A minibinder for ribosomal protein bL28

An aspartate sits in a loop at one edge of the binding site on large ribosomal subunit protein bL28 from Methylocella silvestris. Beside it runs a largely nonpolar strand, and a helix adds both hydrophobic and charged side chains.

Target sequence: MSRRCDLTGKAVQTGNLVSHSNHKTRTRFLPNLCNVTLISDVLQRKVRFRVAVAALRSVEHRGGLDAFLAKADDAELSLGARAIKREILKKQAAAS

Starting binder, 64 residues: DEDVPLVRRSAEGLLRLLAAFWRSMARRYGPHSEHARSYRSQFIRQARHNGLSAIDIEPYGVPP

A model of the two together, with the target as the first chain:
């Protein structure tokens, strides 16, 4: 399983995740990744990502998957997400 | 809300975002479009995974 968010590169702690307090042990924020399918209008495709919820908020804030990926830092994208970004930019450049 | 805030907040956050994506697609392509149906299906699956009832999901505005 991927240990990093496909869209932000944030790592998920595994195995030895240690809570700093009893409260965190009981109602601990769990840095979970979720599988979602996002739609690219530019590519007219559905694309599956494994991401943190914070990344989805960023996608929504920026106005969709295409807008998010166009401005995303390649270093924070998974190899798959980077490939999609390249396809989007390629298609947009051809349409200009 | 205040009893299991962190787990509920994570689930609420994802559900809220999926509902927002659904709403955007329904406005642009219609509520019966493949685009809107994709996000609706994901929303329902997530709600079911979190054990949410029909009453729990009603405020999000996503059609059952």
């Amino acid at each position: 399983m991927s240990r990093r968010c496909d869209l932000t590169g944030k790592a998920v702690q595994t195995g030895n995740l240690v809570s700093h307090s009893n409260h965190k042990t009981r109602t601990r924020f769990l840095p979970n990744l979720c599988n979602v399918t996002l739609i690219s209008d530019v590519l007219q495709r559905k694309v599956r990502f494994r991401v943190a919820v914070a990344a989805l908020r960023s996608v929504e804030h920026r106005g969709g998957l295409d807008a998010f990926l166009a401005k995303a830092d390649d270093a924070e994208l998974s190899l798959g997400a980077r490939a999609i970004k390249r396809e989007i930019l390629k298609k947009q450049a051809a349409a200009s | 809300d205040e009893d299991v805030p962190l787990v509920r907040r994570s689930a609420e956050g994802l559900l809220r975002l999926l509902a927002a994506f659904w709403r955007s697609m329904a406005r642009r392509y219609g509520p019966h479009s493949e685009h809107a149906r994709s996000y609706r299906s994901q929303f329902i699956r997530q709600a079911r995974h979190n054990g949410l009832s029909a009453i729990d999901i009603e405020p999000y505005g996503v059609p059952p």

All structures and binding effects described here were inferred by computation, and none was measured.

In the starting model, the binder's first helix set Leu14 against target Cys34, Leu17 against target Leu56, Arg57 and Glu60, and Phe21 against target Leu38, Val59 and Glu60. Its second helix followed the target strand from Thr37 to Ile39. Each step altered the binder, starting from the best design so far, and was judged against that design.

With Val4→Pro, the modelled interface deteriorated. Neither residue, in the binder's opening loop, held a steady target contact, so direct contacts do not explain the loss. The starting design stayed.

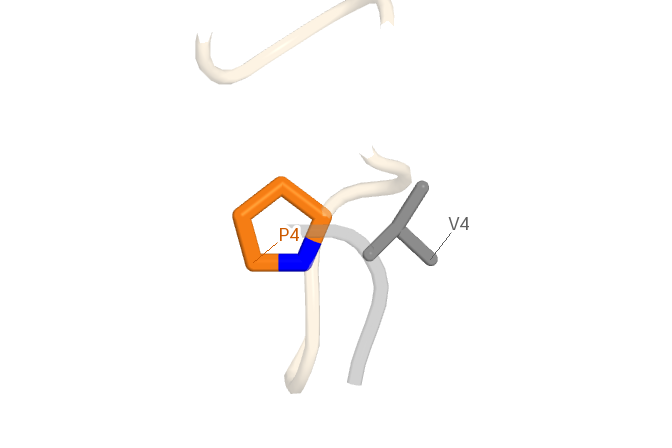
Val4→Pro, old side chain gray and new orange, with no target residue (blue in other close-ups) near enough to draw. Only one of the repeated predictions is pictured each time, with dashes for its possible hydrogen bonds; the description keeps to bonds found in a majority of the models.

Asp3→Ser/Gly13→Phe/Phe21→Arg was expected to hurt badly. The binder could no longer be placed reliably. Putting a charge where Phe21 had met target Leu38 and Val59 is a plausible cause, though this step did not separate the three substitutions.

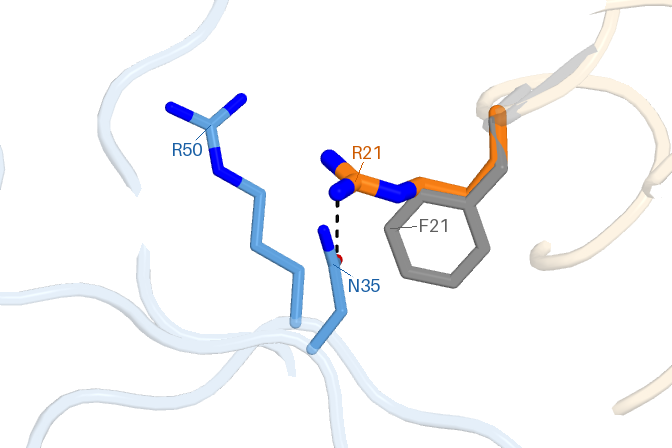
Phe21→Arg, with the old binder laid onto the new pose, near target Asn35 and Arg50.

Gly13→Pro/Leu17→Phe/His35→Asn was expected to give a much weaker binder. In a shifted pose, Pro13 met target Val53, Phe17 exchanged target Arg57 for Leu38, and binder Asn35 hydrogen-bonded to target Asp41. Proline lacks the amide hydrogen a helix needs, so it may have distorted the first helix.

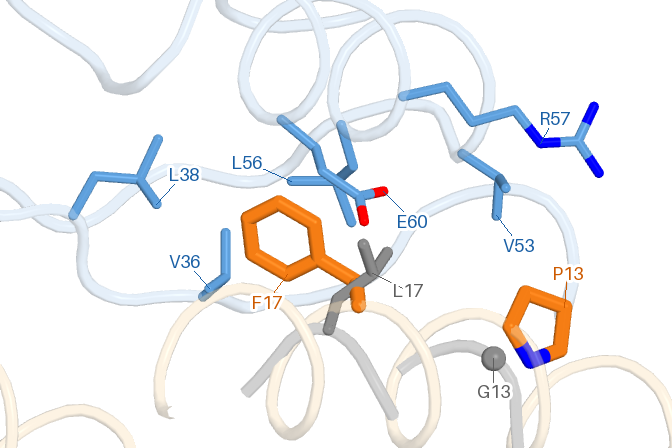
Leu17→Phe and Gly13→Pro beside target Leu38, Val53, Leu56 and Glu60.

On its own, Leu17→Phe made the modelled interface deteriorate, though less severely. The ring again reached target Leu38 and left Arg57, the pose moved, and binder Tyr39 lost its hydrogen bond to the backbone of target Ile39. The ring probably needed more room than this spot offered.

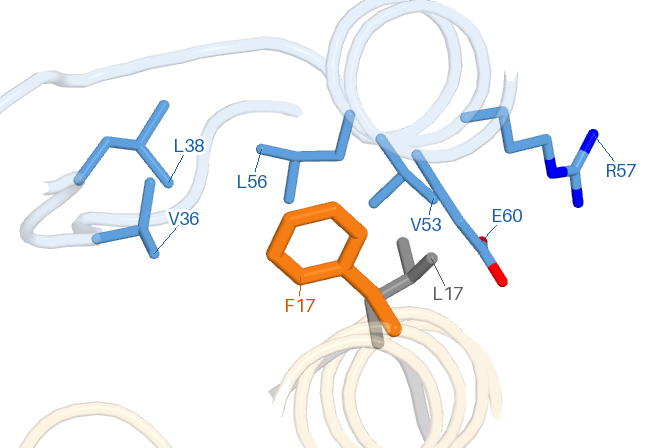
Leu17→Phe among target Leu38, Leu56, Arg57 and Glu60.

In the second helix, Tyr39→His was expected to hurt greatly. Tyrosine had rested on target Leu38 and Ile39 and bonded to the latter's backbone. Histidine only grazed target Thr37 and Leu38, and the binder shifted, suggesting that the shorter, more polar ring could do neither job.

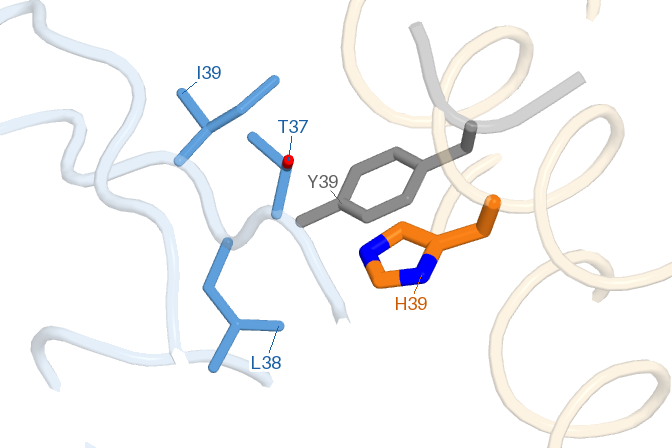
Tyr39→His beside target Thr37, Leu38 and Ile39.

The modelled interface deteriorated sharply with Leu17→Phe/Glu34→Asp/His35→Asn. No dependable pose emerged from which to read contacts. Phe17 had already been costly alone, and the second-helix substitutions may have compounded that.

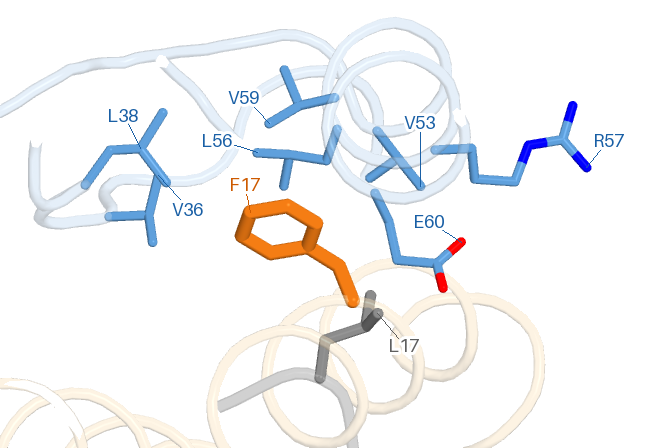
Leu17→Phe with target Val36, Leu38, Leu56 and Glu60.

Asp3→Pro/Glu34→Asp/His35→Arg was expected to help, and it replaced the start as the best design so far. Asp34 kept the salt bridge to target Lys46, while Pro3 had no steady partner. Arg35 lay against target Ile39 as histidine had and added a salt bridge to target Asp41. Arginine's reach and dependable charge are the likeliest explanation, although it was not tested alone.

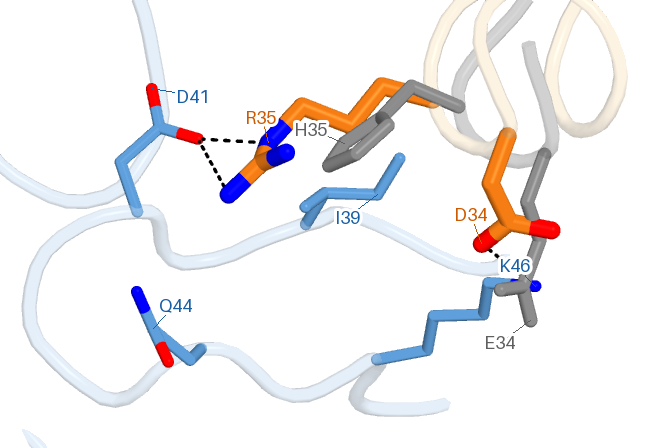
His35→Arg and Glu34→Asp with target Ile39, Asp41, Gln44 and Lys46.

Leu14→Ile/Leu18→Phe/Tyr29→Lys, all in the first helix, was expected to make a far weaker binder. Its placement became uncertain. Previously Leu14 had covered target Cys34, Leu18 had brushed target Val36, and Tyr29 had hydrogen-bonded to target Asp41. Disturbing any of these could have mattered.

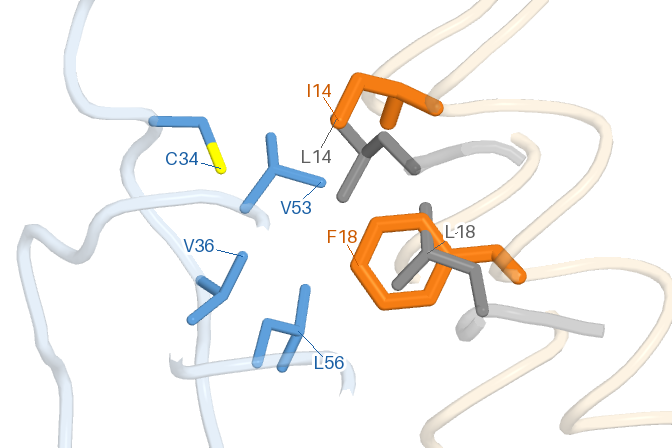
Leu14→Ile and Leu18→Phe near target Cys34, Val36, Val53 and Leu56.

After Leu14→Trp/Tyr29→His/Gln42→Ser, the modelled interface deteriorated greatly. Trp14 spread over target Pro31, Leu33, Cys34, Ala52 and Val53, and Ser42 retained the bond to the backbone of target Thr37. But His29 let go of target Asp41, the pose moved, and Leu17 lost its hold on the target helix. The bulky indole may have won its contacts at the expense of the overall fit.

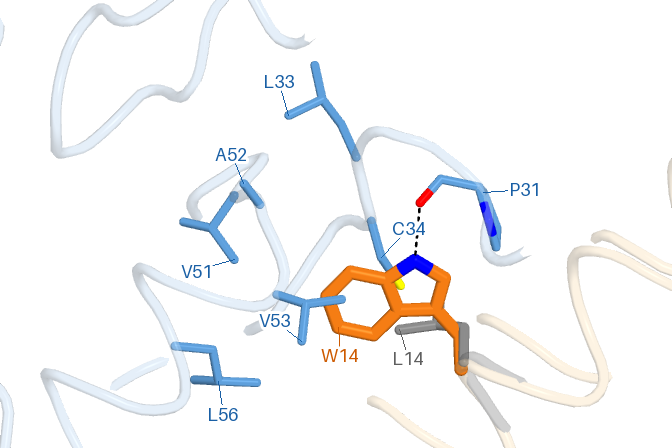
Leu14→Trp, with the old binder laid onto the new pose, among target Pro31, Leu33, Cys34 and Val53.

With Ser10→Glu/Arg40→Lys/Glu58→Arg, the modelled interface improved, and all three substitutions were carried forward. Glu10, in the first helix, reached target Pro31, whereas serine had no lasting contact. Positions 40 and 58 engaged no target residue steadily before or after, but an indirect contribution cannot be excluded.

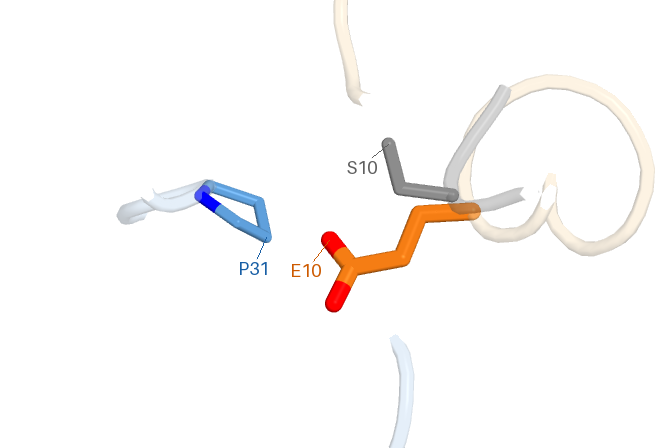
Ser10→Glu beside target Pro31.

Tyr60→Phe, in the third helix, was expected to yield a stronger binder and became the best design so far. Neither ring had a steady target contact. Elsewhere, Pro3 settled against target Asn35, Leu6 met target Asn32, and Arg45 bonded to the backbone of target Asn35. Removing the hydroxyl perhaps adjusted the binder's own packing.

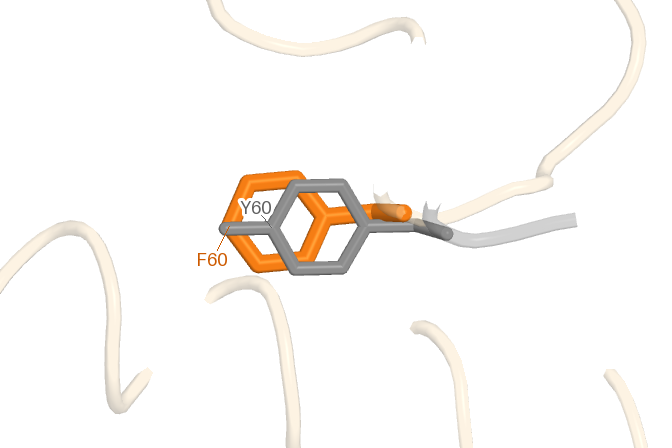
Tyr60→Phe, with no target residue close enough to draw.

The next step, Ser38→Trp, was expected to hurt substantially. Serine, in the second helix, had only skimmed target Ile39 and Lys46, while tryptophan pressed against both and against Thr37. Binder Asp34 lost its salt bridge and binder Arg45 its backbone hydrogen bond, so the ring probably crowded out useful polar interactions.

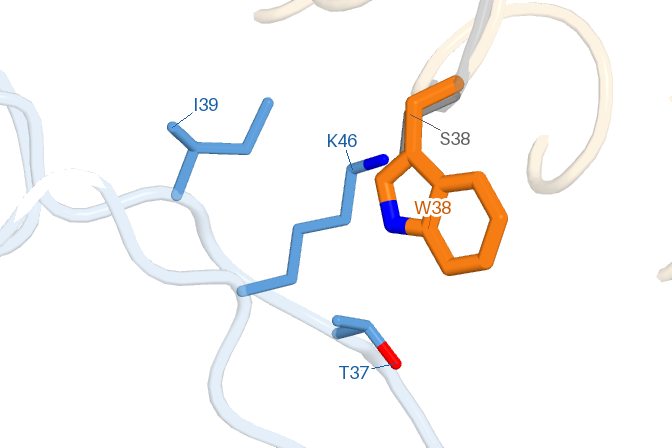
Ser38→Trp against target Thr37, Ile39 and Lys46.

Val7→Ser left the modelled interface about as good as before and was not kept. This loop position lost its contact with target Arg28, and Phe21 left target Leu38, while the binder's first residues found new partners. These changes may have offset one another.

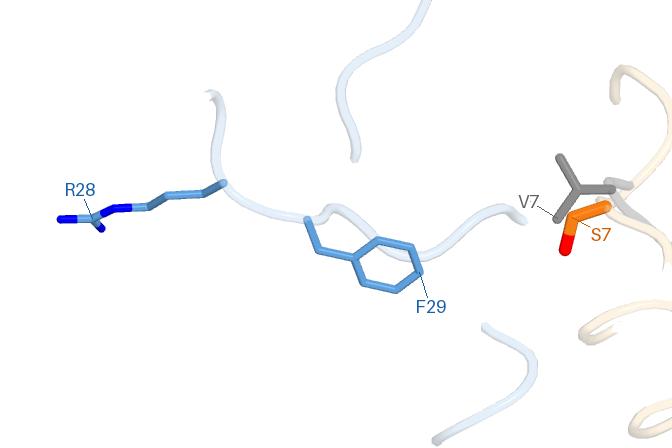
Val7→Ser near target Arg28 and Phe29.

Val7→Asp/Arg16→Asn/Ala20→Arg was expected to make little difference and was also set aside. Asn16 removed a positive charge near target Arg57, and Arg20 formed a salt bridge with target Glu60, while Asp7 gave up target Arg28. The apparently better charge pairing brought no net gain.

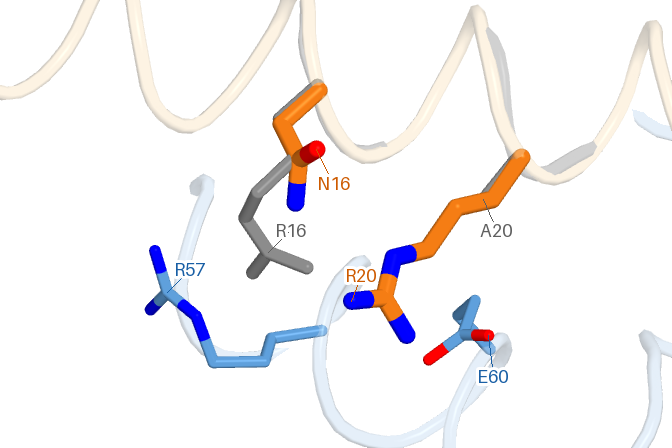
Ala20→Arg and Arg16→Asn opposite target Arg57 and Glu60.

Glu10→Ala made the modelled interface deteriorate steeply. By now glutamate only brushed target Pro31, Asn32 and Val53, and alanine kept just the last. Such light contacts hardly explain so large an effect. However, the contacts of Pro3, Leu6 and Arg45 with target Asn32 and Asn35 also vanished, suggesting that Glu10 supported that arrangement.

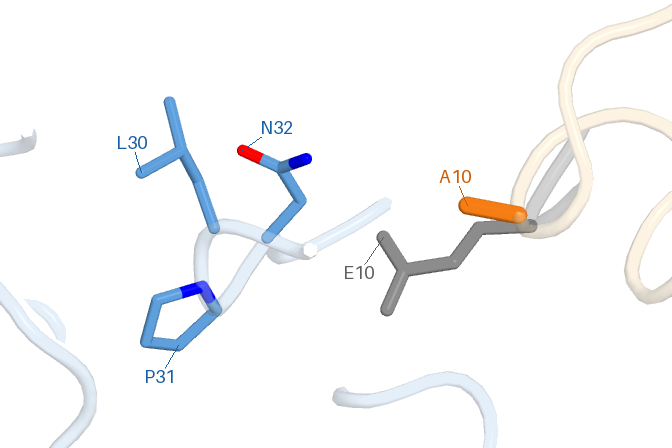
Glu10→Ala near target Leu30, Pro31 and Asn32.

A much weaker binder was expected from Leu17→Arg. Arginine kept leucine's neighbors and gained a salt bridge to target Glu60, but brought its charge close to target Arg57, and binder Asp34 lost its own bridge. Repulsion and the cost of partly burying a charge probably outweighed the new pair.

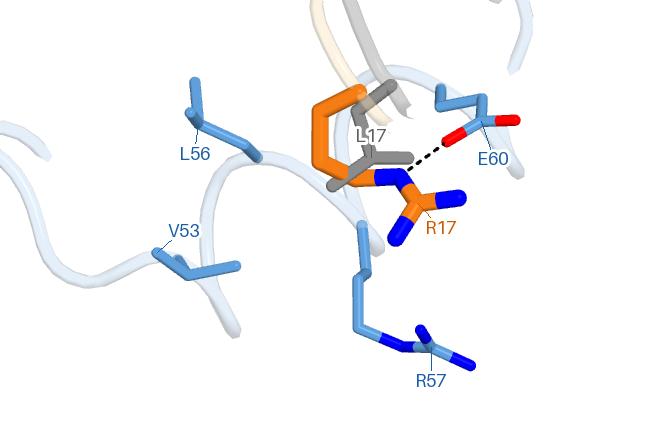
Leu17→Arg among target Val53, Leu56, Arg57 and Glu60.

Pro3→Tyr/Val4→Ile/Gly13→Ile was expected to hurt. Ile13 leaned on target Val53 more fully than glycine had, but neither Tyr3 nor Ile4 held the target, whereas Pro3 had lain along target Leu33, Cys34 and Asn35. Binder Arg45 and Gln46 also lost their bonds to target Asn35. Proline's stiffness may have been missed, though no substitution was isolated.

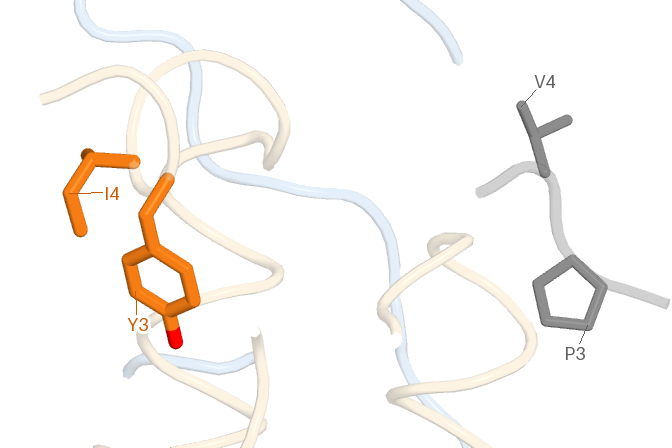
Pro3→Tyr and Val4→Ile, with the old binder laid onto the new pose and no target residue near enough to draw.

The best design overall was the one reached with Tyr60→Phe, carrying Asp3→Pro/Ser10→Glu/Glu34→Asp/His35→Arg/Arg40→Lys/Glu58→Arg/Tyr60→Phe. It was expected to be a far stronger binder than the start, and its interface was predicted with confidence.

Final sequence: DEPVPLVRREAEGLLRLLAAFWRSMARRYGPHSDRARSYKSQFIRQARHNGLSAIDIRPFGVPP

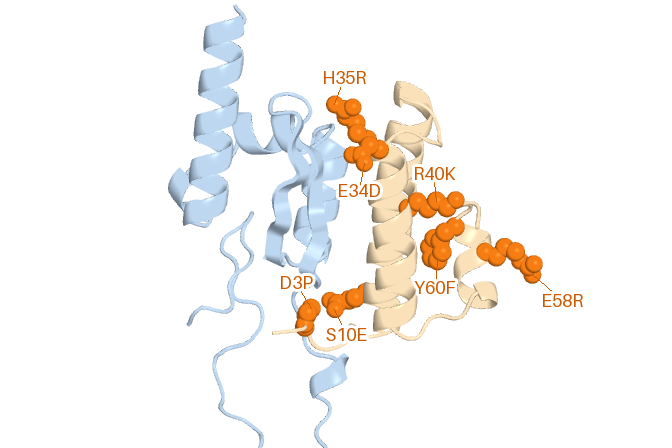
The final complex, target pale blue and binder pale orange, with side chains that differ from the start as orange spheres.

Against this target, the predictions favor a nonpolar first-helix face, with Leu14 on target Cys34 and Leu17 and Phe21 against the target helix. The evidence is clearest at position 17, where leucine outdid both a ring and a charge. Along the target strand they favor side chains that can hydrogen-bond to backbone, notably binder Tyr39, accompanied by Gln42, Arg45 and Gln46. At the edge they favor complementary charges, with binder Arg28 and Arg35 at target Asp41 and an acid at binder position 34 facing target Lys46. Binder Glu10, Phe60 and possibly Pro3 appear to support the contacts around target Asn32 and Asn35.

The predictions disfavor bulk at binder position 38, a shorter ring at 39 and alanine at 10. Less certainly, they argue against a charge at 21, proline at 13 or tryptophan at 14. Added contacts generally did not pay when they displaced those already holding the binder in place.